Engineer: A phenylalanine sits in a helical stretch of the site, with leucines close behind it and acidic residues just ahead. It belongs to an ABM domain-containing protein from Enterobacterales, and the binder is a nanobody.

The target sequence, possibly a single domain: MSDKPILIIASMIAKPGKGDELYEVLQRCVPPSRLEQGNVHYDLYRSVENSDSFLFHETWKNAAAVDLHEAQPHFLTLLKEAGPLLAEAPLINKI

The starting nanobody: DVQLVESGGGLVQPGGSLRLSCAASESILSGKVWAWYRQGPGEQRELVAVISSDGRTVYADSVKGRFTISRDNAKNMVYLLMSNLRPEDTAVYYCNRGWEEPWGQGTQVTVSS

Backbone model:
Amino acid sequence: MSDKPILIIASMIAKPGKGDELYEVLQRCVPPSRLEQGNVHYDLYRSVENSDSFLFHETWKNAAAVDLHEAQPHFLTLLKEAGPLLAEAPLINKI
Amino acid sequence: DVQLVESGGGLVQPGGSLRLSCAASESILSGKVWAWYRQGPGEQRELVAVISSDGRTVYADSVKGRFTISRDNAKNMVYLLMSNLRPEDTAVYYCNRGWEEPWGQGTQVTVSS
Repeated sequence: MSDKPILIIASMIAKPGKGDELYEVLQRCVPPSRLEQGNVHYDLYRSVENSDSFLFHETWKNAAAVDLHEAQPHFLTLLKEAGPLLAEAPLINKI
Repeated sequence: DVQLVESGGGLVQPGGSLRLSCAASESILSGKVWAWYRQGPGEQRELVAVISSDGRTVYADSVKGRFTISRDNAKNMVYLLMSNLRPEDTAVYYCNRGWEEPWGQGTQVTVSS
């Protein structure tokens, strides 16, 4: 297992007209994620040209930190609440 | 590559029960979240249940109290126990690791009187 930092770029597109609702769901995950010991940064972006389009830009200390993040209540709540608002499956790249 | 095989679906009467299984070709012990999704006719896939690497669970409101997700890390399996089934639970059920490709073929659940 690599002990090197993991960069995650996660792109999400809301259903038409659901952009503000998706924003509220996504932004609630930001503060608790930044408090995780393994988090280097956790940033949410919203496209200026398409207000339904969002991107998470995250770096985690290692793969174990990502695994712990995915076990947190704030992550599980994000999965539950964001899913119905998405137009399509998120595009997730881990670098 | 992860290969996913869902099984356990079938035809059942309202109020009945089914246990779905998901076999993954790679170790679930990698600490990953696993989930069950379902897709009804003409609908998009929707989240049904999630289980974290340490066993925490979250359910869609429509199934809470009736469905139970579980995992057996030693056997590399994820399960969905469905109880008190209703016609609106009719769908193809998929297991997946947080929306990642590829998806399996799914297993059909049909609840009909």

Analyst: All structures and outcomes here are computed predictions, with no experimental check. Numbering is sequential along each chain, with no antibody scheme.

At the start, the binder's K32 forms a salt bridge with target D67, and V33 rests against target E70. The binder's V50, S52 and V58 gather around target L76, its D61 pairs with target K80, and its W99 lies against target A89 and P90.

Engineer: Each mutant builds on the incumbent, the best design so far. What do G31K in CDR1 and S53Q in CDR2 do?

Analyst: The mutant is predicted to bind more weakly, so the starting design stays. Both original residues only graze target D67, and S53 also brushes A71. A lysine near an aspartate sounds attractive, but the mutant has no reliable pose, so the cause is unclear.

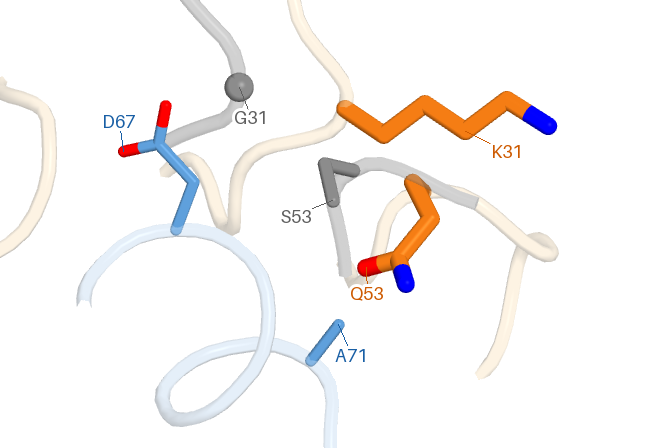
S53Q and G31K near target D67 and A71, with old side chains gray, new ones orange and target residues blue. In every panel, a dashed line is a polar contact in that particular model; the description keeps to bonds found in a majority of the models.

Engineer: What about V33E with V58P?

Analyst: Computed binding goes down, and both are dropped. V33 lies against target E70, and V58 against L76 and K80. The new pose is uncertain, but glutamate could repel E70, and proline could distort the backbone at 58.

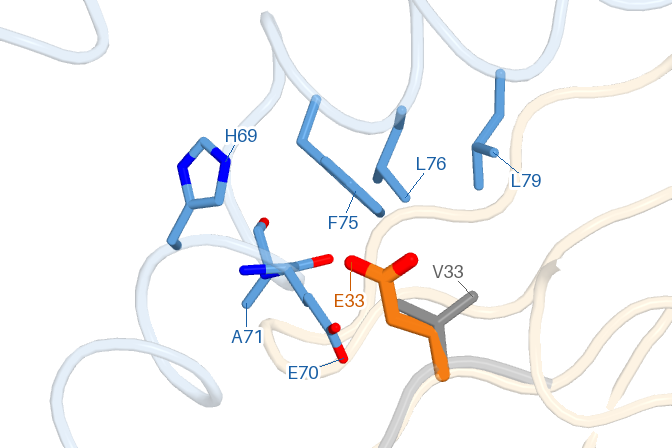
V33E laid onto the earlier design's pose, near target E70, F75 and L76.

Engineer: And G31L, S53P and R56K?

Analyst: This is expected to be a weaker binder, and the incumbent stands. R56 hydrogen-bonds to the backbone of target A71, while the other two positions hardly engage. Lysine might miss that bond, or proline might bend CDR2, but there is no dependable pose to judge from.

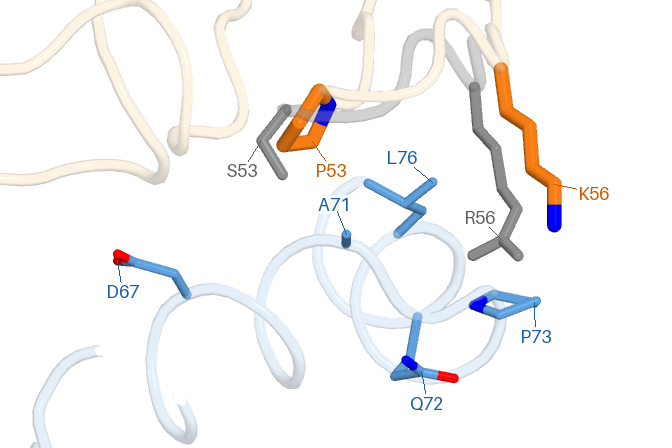
R56K and S53P near target D67, A71 and P73.

Engineer: How do W34M in CDR1 and G55L in CDR2 fare?

Analyst: The modelled interaction gets stronger, making this the incumbent. Neither position holds a steady target contact before or after, though the binder's V50 gains contact with target L79. The effect may be indirect, through how the loops sit.

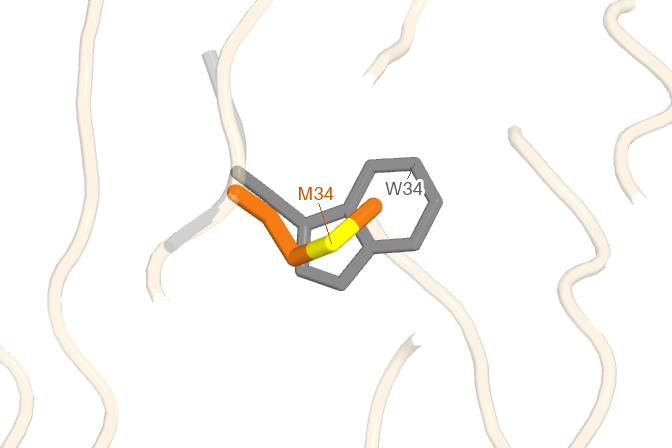
W34M, with no target residue close enough to be drawn.

Engineer: What happens with V33A and, in CDR3, G98P?

Analyst: The mutant is predicted to bind much more tightly, and both carry forward. G98 only skims target I92, whereas proline settles against L79. The smaller A33 eases away from target E70. The binder's W99 gains target M12, V50 takes up L76 as S52 lets it go, and E100 is no longer close to the like-charged E70. Proline plausibly adds nonpolar surface and stiffens the loop, though alanine may share the credit.

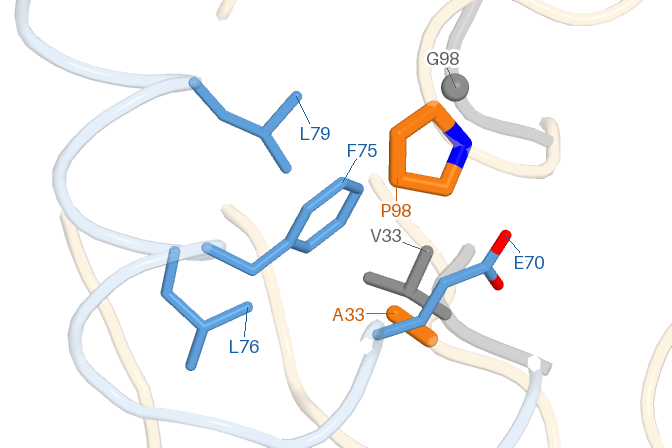
V33A and G98P near target E70, F75, L76 and L79.

Engineer: Suppose we take M34W, D54N and P98G.

Analyst: Computed binding goes down sharply, so none is kept. Glycine gives up target L79 for a faint touch on I92, the binder's W99 loses M12, and E100 again sits near target E70. Position 34 stays out of steady contact, and 54 still grazes A71. That supports a role for proline, although the tryptophan returns too.

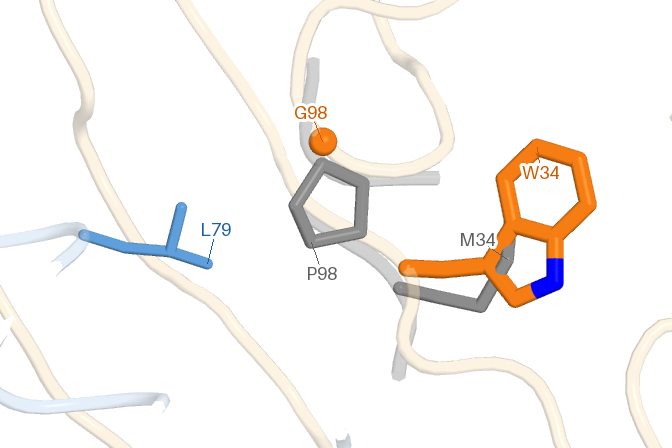
P98G and M34W, with target L79.

Engineer: What of G31T, Y59L and P98H?

Analyst: They are predicted to destabilize the complex greatly, and the incumbent holds. Histidine hydrogen-bonds to target E70 and touches F75, but gives up proline's contact with L79. The binder's W99 loses M12, Q44 loses its bond to the A87 backbone, and K64 and E100 approach like charges at target K80 and E70. Positions 31 and 59 remain marginal. A new hydrogen bond apparently cannot repay that disruption.

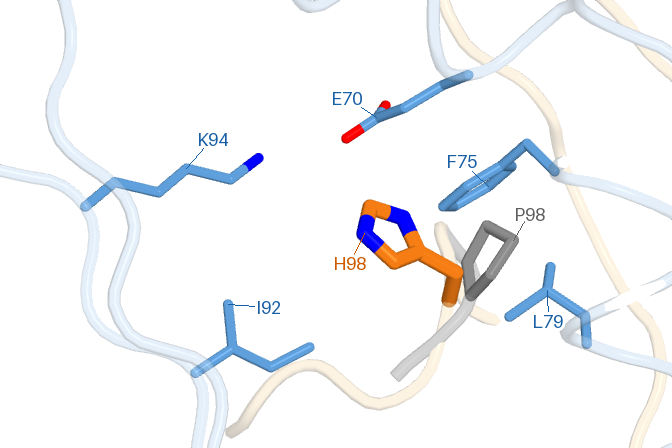
P98H among target E70, F75, L79 and I92.

Engineer: How about I28S and M34I in CDR1, with E100R in CDR3?

Analyst: This mutant is expected to be a stronger binder and becomes the incumbent. E100 pairs with target K94. Arginine instead forms a salt bridge with E70, at the price of lying near the positive K94. The binder's A33 now rests on E70 and P98 on F75, while K32 loses some packing against D67. The switch of partner is a plausible cause, though 28 and 34, with no steady target contact, could contribute indirectly.

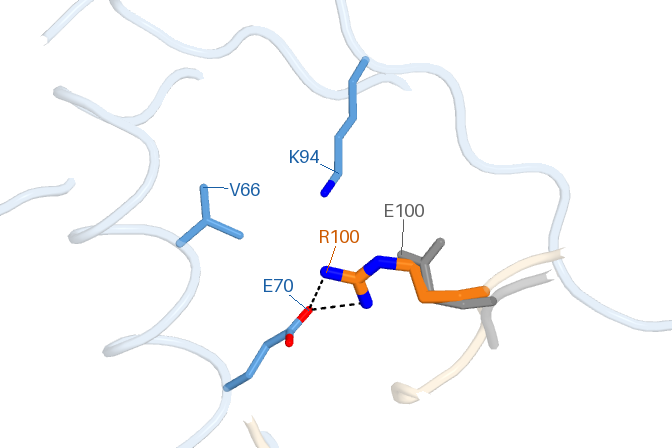
E100R near target V66, E70 and K94.

Engineer: Then D54G with R100D?

Analyst: The modelled interaction gets far weaker, and both are discarded. Aspartate at 100 loses the bridge to target E70 and finds no steady partner, perhaps being too short for K94. Glycine at 54 loses a light touch on A71, and the binder's W99 comes off M12.

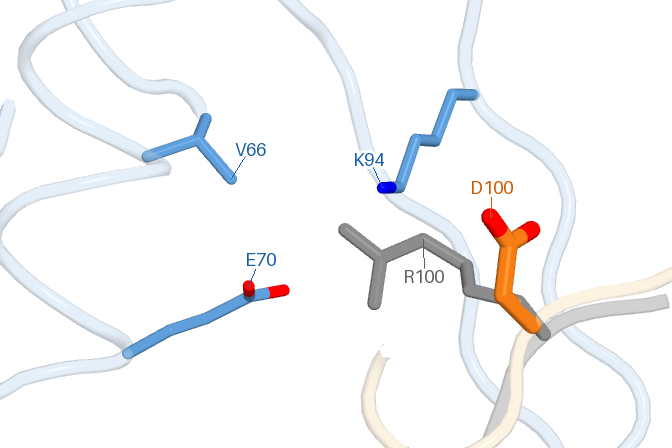
R100D near target V66, E70 and K94.

Engineer: What do S52Y, V58Y and R97K bring?

Analyst: A large drop in computed binding, so nothing carries forward. In the incumbent, S52 sits against target A71, V58 against L76 and K80, and R97 bridges to D67 and E70. The mutant cannot be placed with confidence. The tyrosines may crowd the helical face, and lysine may lose the bridges.

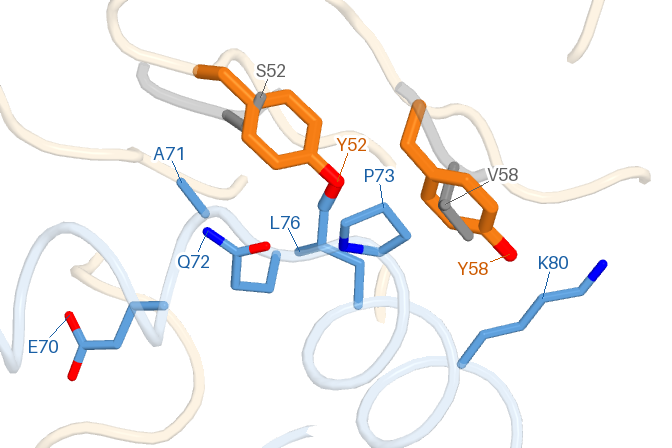
S52Y and V58Y near target A71, L76 and K80.

Engineer: And S53G with D54N, both in CDR2?

Analyst: Predicted binding is about the same, and the incumbent stays. Glycine loses serine's faint contact with target A71, while asparagine grazes it as aspartate does. Neither the hydroxyl nor the charge seems to matter much here.

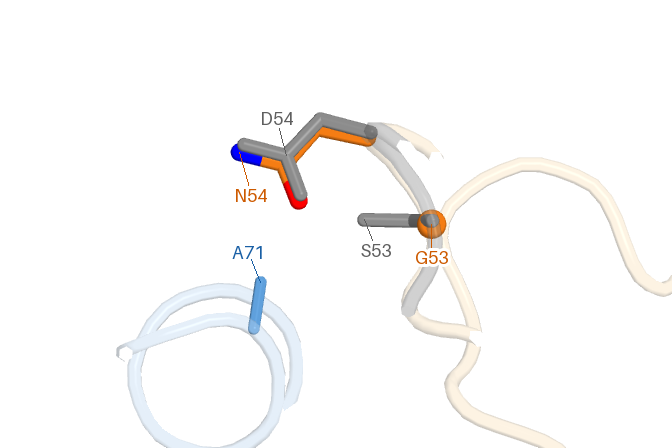
D54N and S53G beside target A71.

Engineer: What about S53A with R97K?

Analyst: The pair is predicted to destabilize the complex and is set aside. Lysine loses arginine's salt bridges to target D67 and E70 and lies near the like-charged K94, although the binder's K32 regains packing against D67. Alanine loses only a graze on A71, as glycine does, so suspicion falls on 97. Arginine's broad guanidinium group can probably span the acids where lysine's amine cannot.

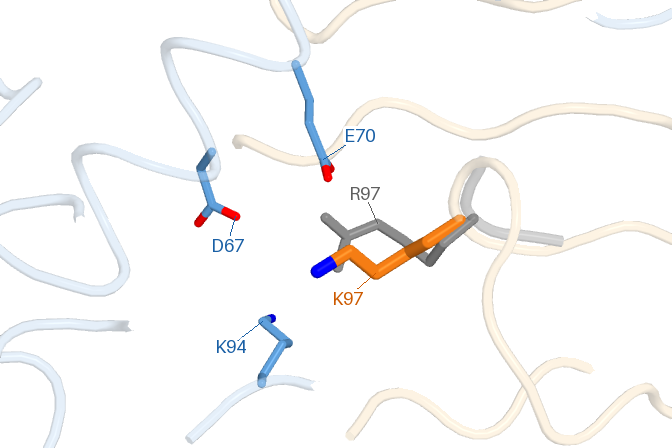
R97K near target D67, E70 and K94.

Engineer: How does S52H with R100N do?

Analyst: It is expected to be a far weaker binder, leaving the incumbent in place. No trustworthy pose emerges. Histidine may be too bulky where serine meets target A71, and neutral asparagine cannot replace arginine's salt bridge to E70.

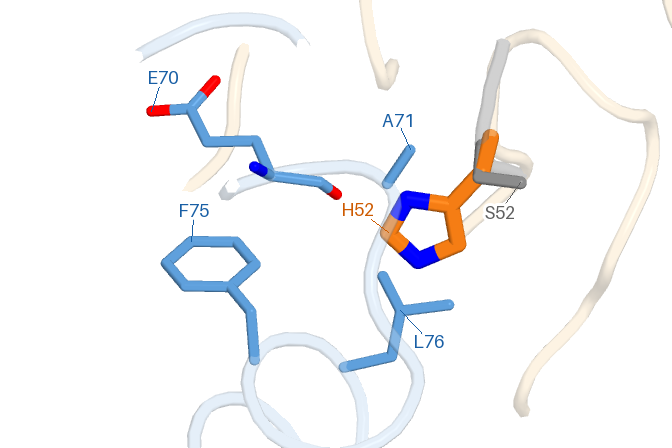
S52H laid onto the earlier design's pose, near target E70, A71 and L76.

Engineer: Suppose K32Y and P98W go in together.

Analyst: Computed binding goes down steeply, and neither is retained. K32 pairs with target D67, and P98 nestles against F75 and L79. The mutant's placement is uncertain, but tyrosine removes the charge, and tryptophan lacks proline's compact, rigid shape.

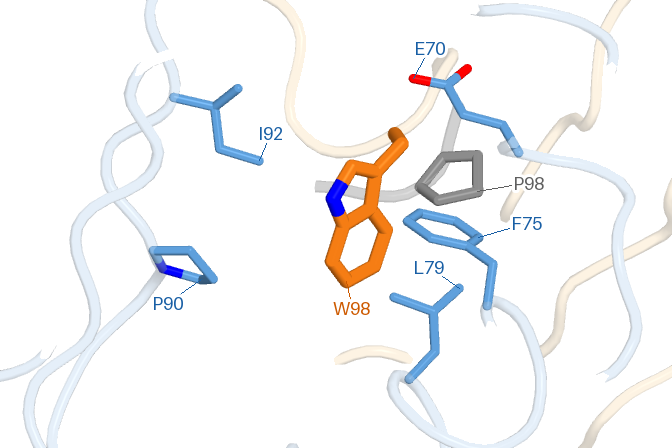
P98W near target F75, L79, P90 and I92.

Engineer: What follows from D54N, R100E and E101G?

Analyst: The mutant is predicted to bind more weakly, so the incumbent remains. Glutamate at 100 recovers the salt bridge with target K94 but sits near the like-charged E70. The binder's L47 loses K80, while K32 gains packing against D67. Position 54 still grazes A71, and 101 has no steady contact either way. This suggests E70 is the more useful partner for 100.

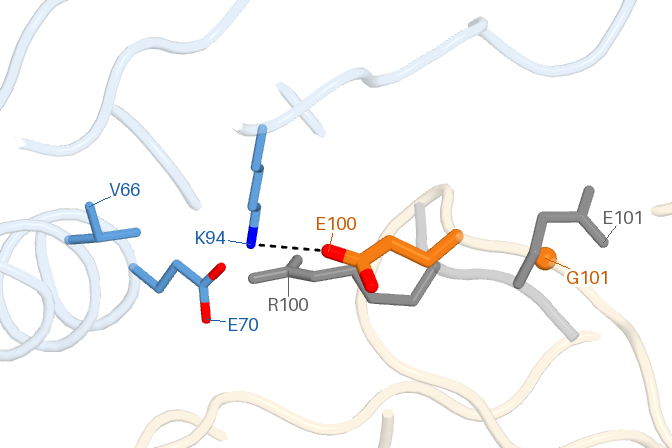
R100E and E101G near target V66, E70 and K94.

Engineer: And K32D with W99Y?

Analyst: The modelled interaction gets much weaker, and both are rejected. Aspartate would put a negative charge where K32 pairs with target D67. Tyrosine offers less nonpolar surface than W99, which spreads over M12, L78, L79 and P90. Without a credible pose, either could be responsible.

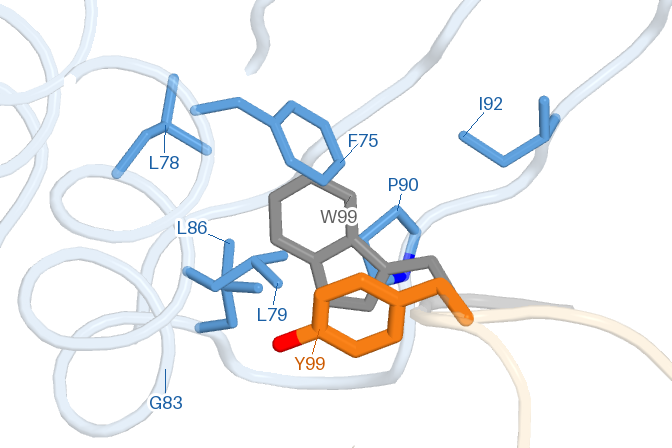
W99Y near target L78, L79, P90 and I92.

Engineer: What about G31I with S52T?

Analyst: Computed binding goes down, and these are not kept. Threonine holds serine's contact with target A71 and adds L76, while isoleucine, like glycine, only brushes D67. The binder's K32 gains packing against D67, but L47 loses K80. These contacts do not clearly explain the decline.

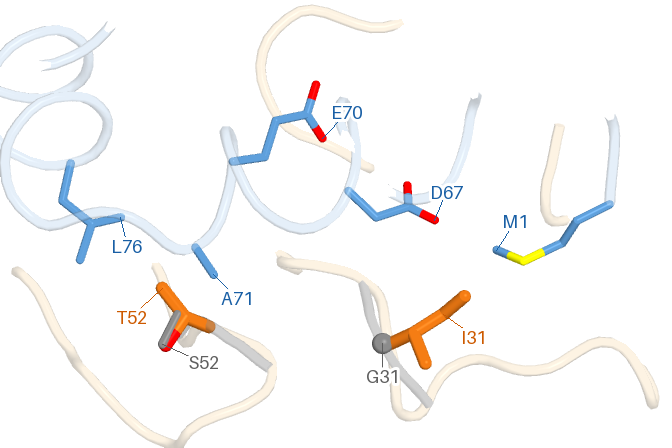
S52T and G31I near target D67, A71 and L76.

Engineer: Which design comes out best overall?

Analyst: The one carrying I28S, V33A, W34I, G55L, G98P and E100R relative to the start. It is predicted to bind much more tightly, with a confidently modelled interface.

Its sequence: DVQLVESGGGLVQPGGSLRLSCAASESSLSGKAIAWYRQGPGEQRELVAVISSDLRTVYADSVKGRFTISRDNAKNMVYLLMSNLRPEDTAVYYCNRPWREPWGQGTQVTVSS

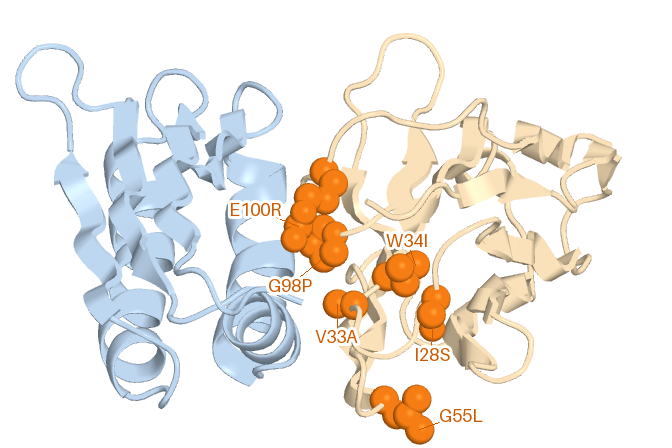
The final complex, with the target pale blue, the binder pale orange and side chains that differ from the start as orange spheres.

Engineer: So what does this target want from a binder?

Analyst: The predictions favor positive charge facing target D67 and E70: lysine at binder position 32 and arginine at 97 and 100. They also favor nonpolar cover for the neighboring hydrophobic surface, with proline at 98 against F75 and L79, and tryptophan at 99 across M12, L78, L79 and P90.

The binder's L47, V50 and V58 extend that cover over target L76, L79 and K80. Its D61 and Y59 backbone engage K80, while R56 and Q44 hydrogen-bond to the target backbone at A71 and A87. Small residues seem to suit binder positions 33 and 52.

The predictions disfavor acids at 32, 33 or 100, lysine at 97, rings at 52 or 58, and replacing the proline at 98. Enlarging G31 never features in an improvement either. Because every mutant combines changes, these preferences are inferences, best supported where a position varies repeatedly, as at 98 and 100.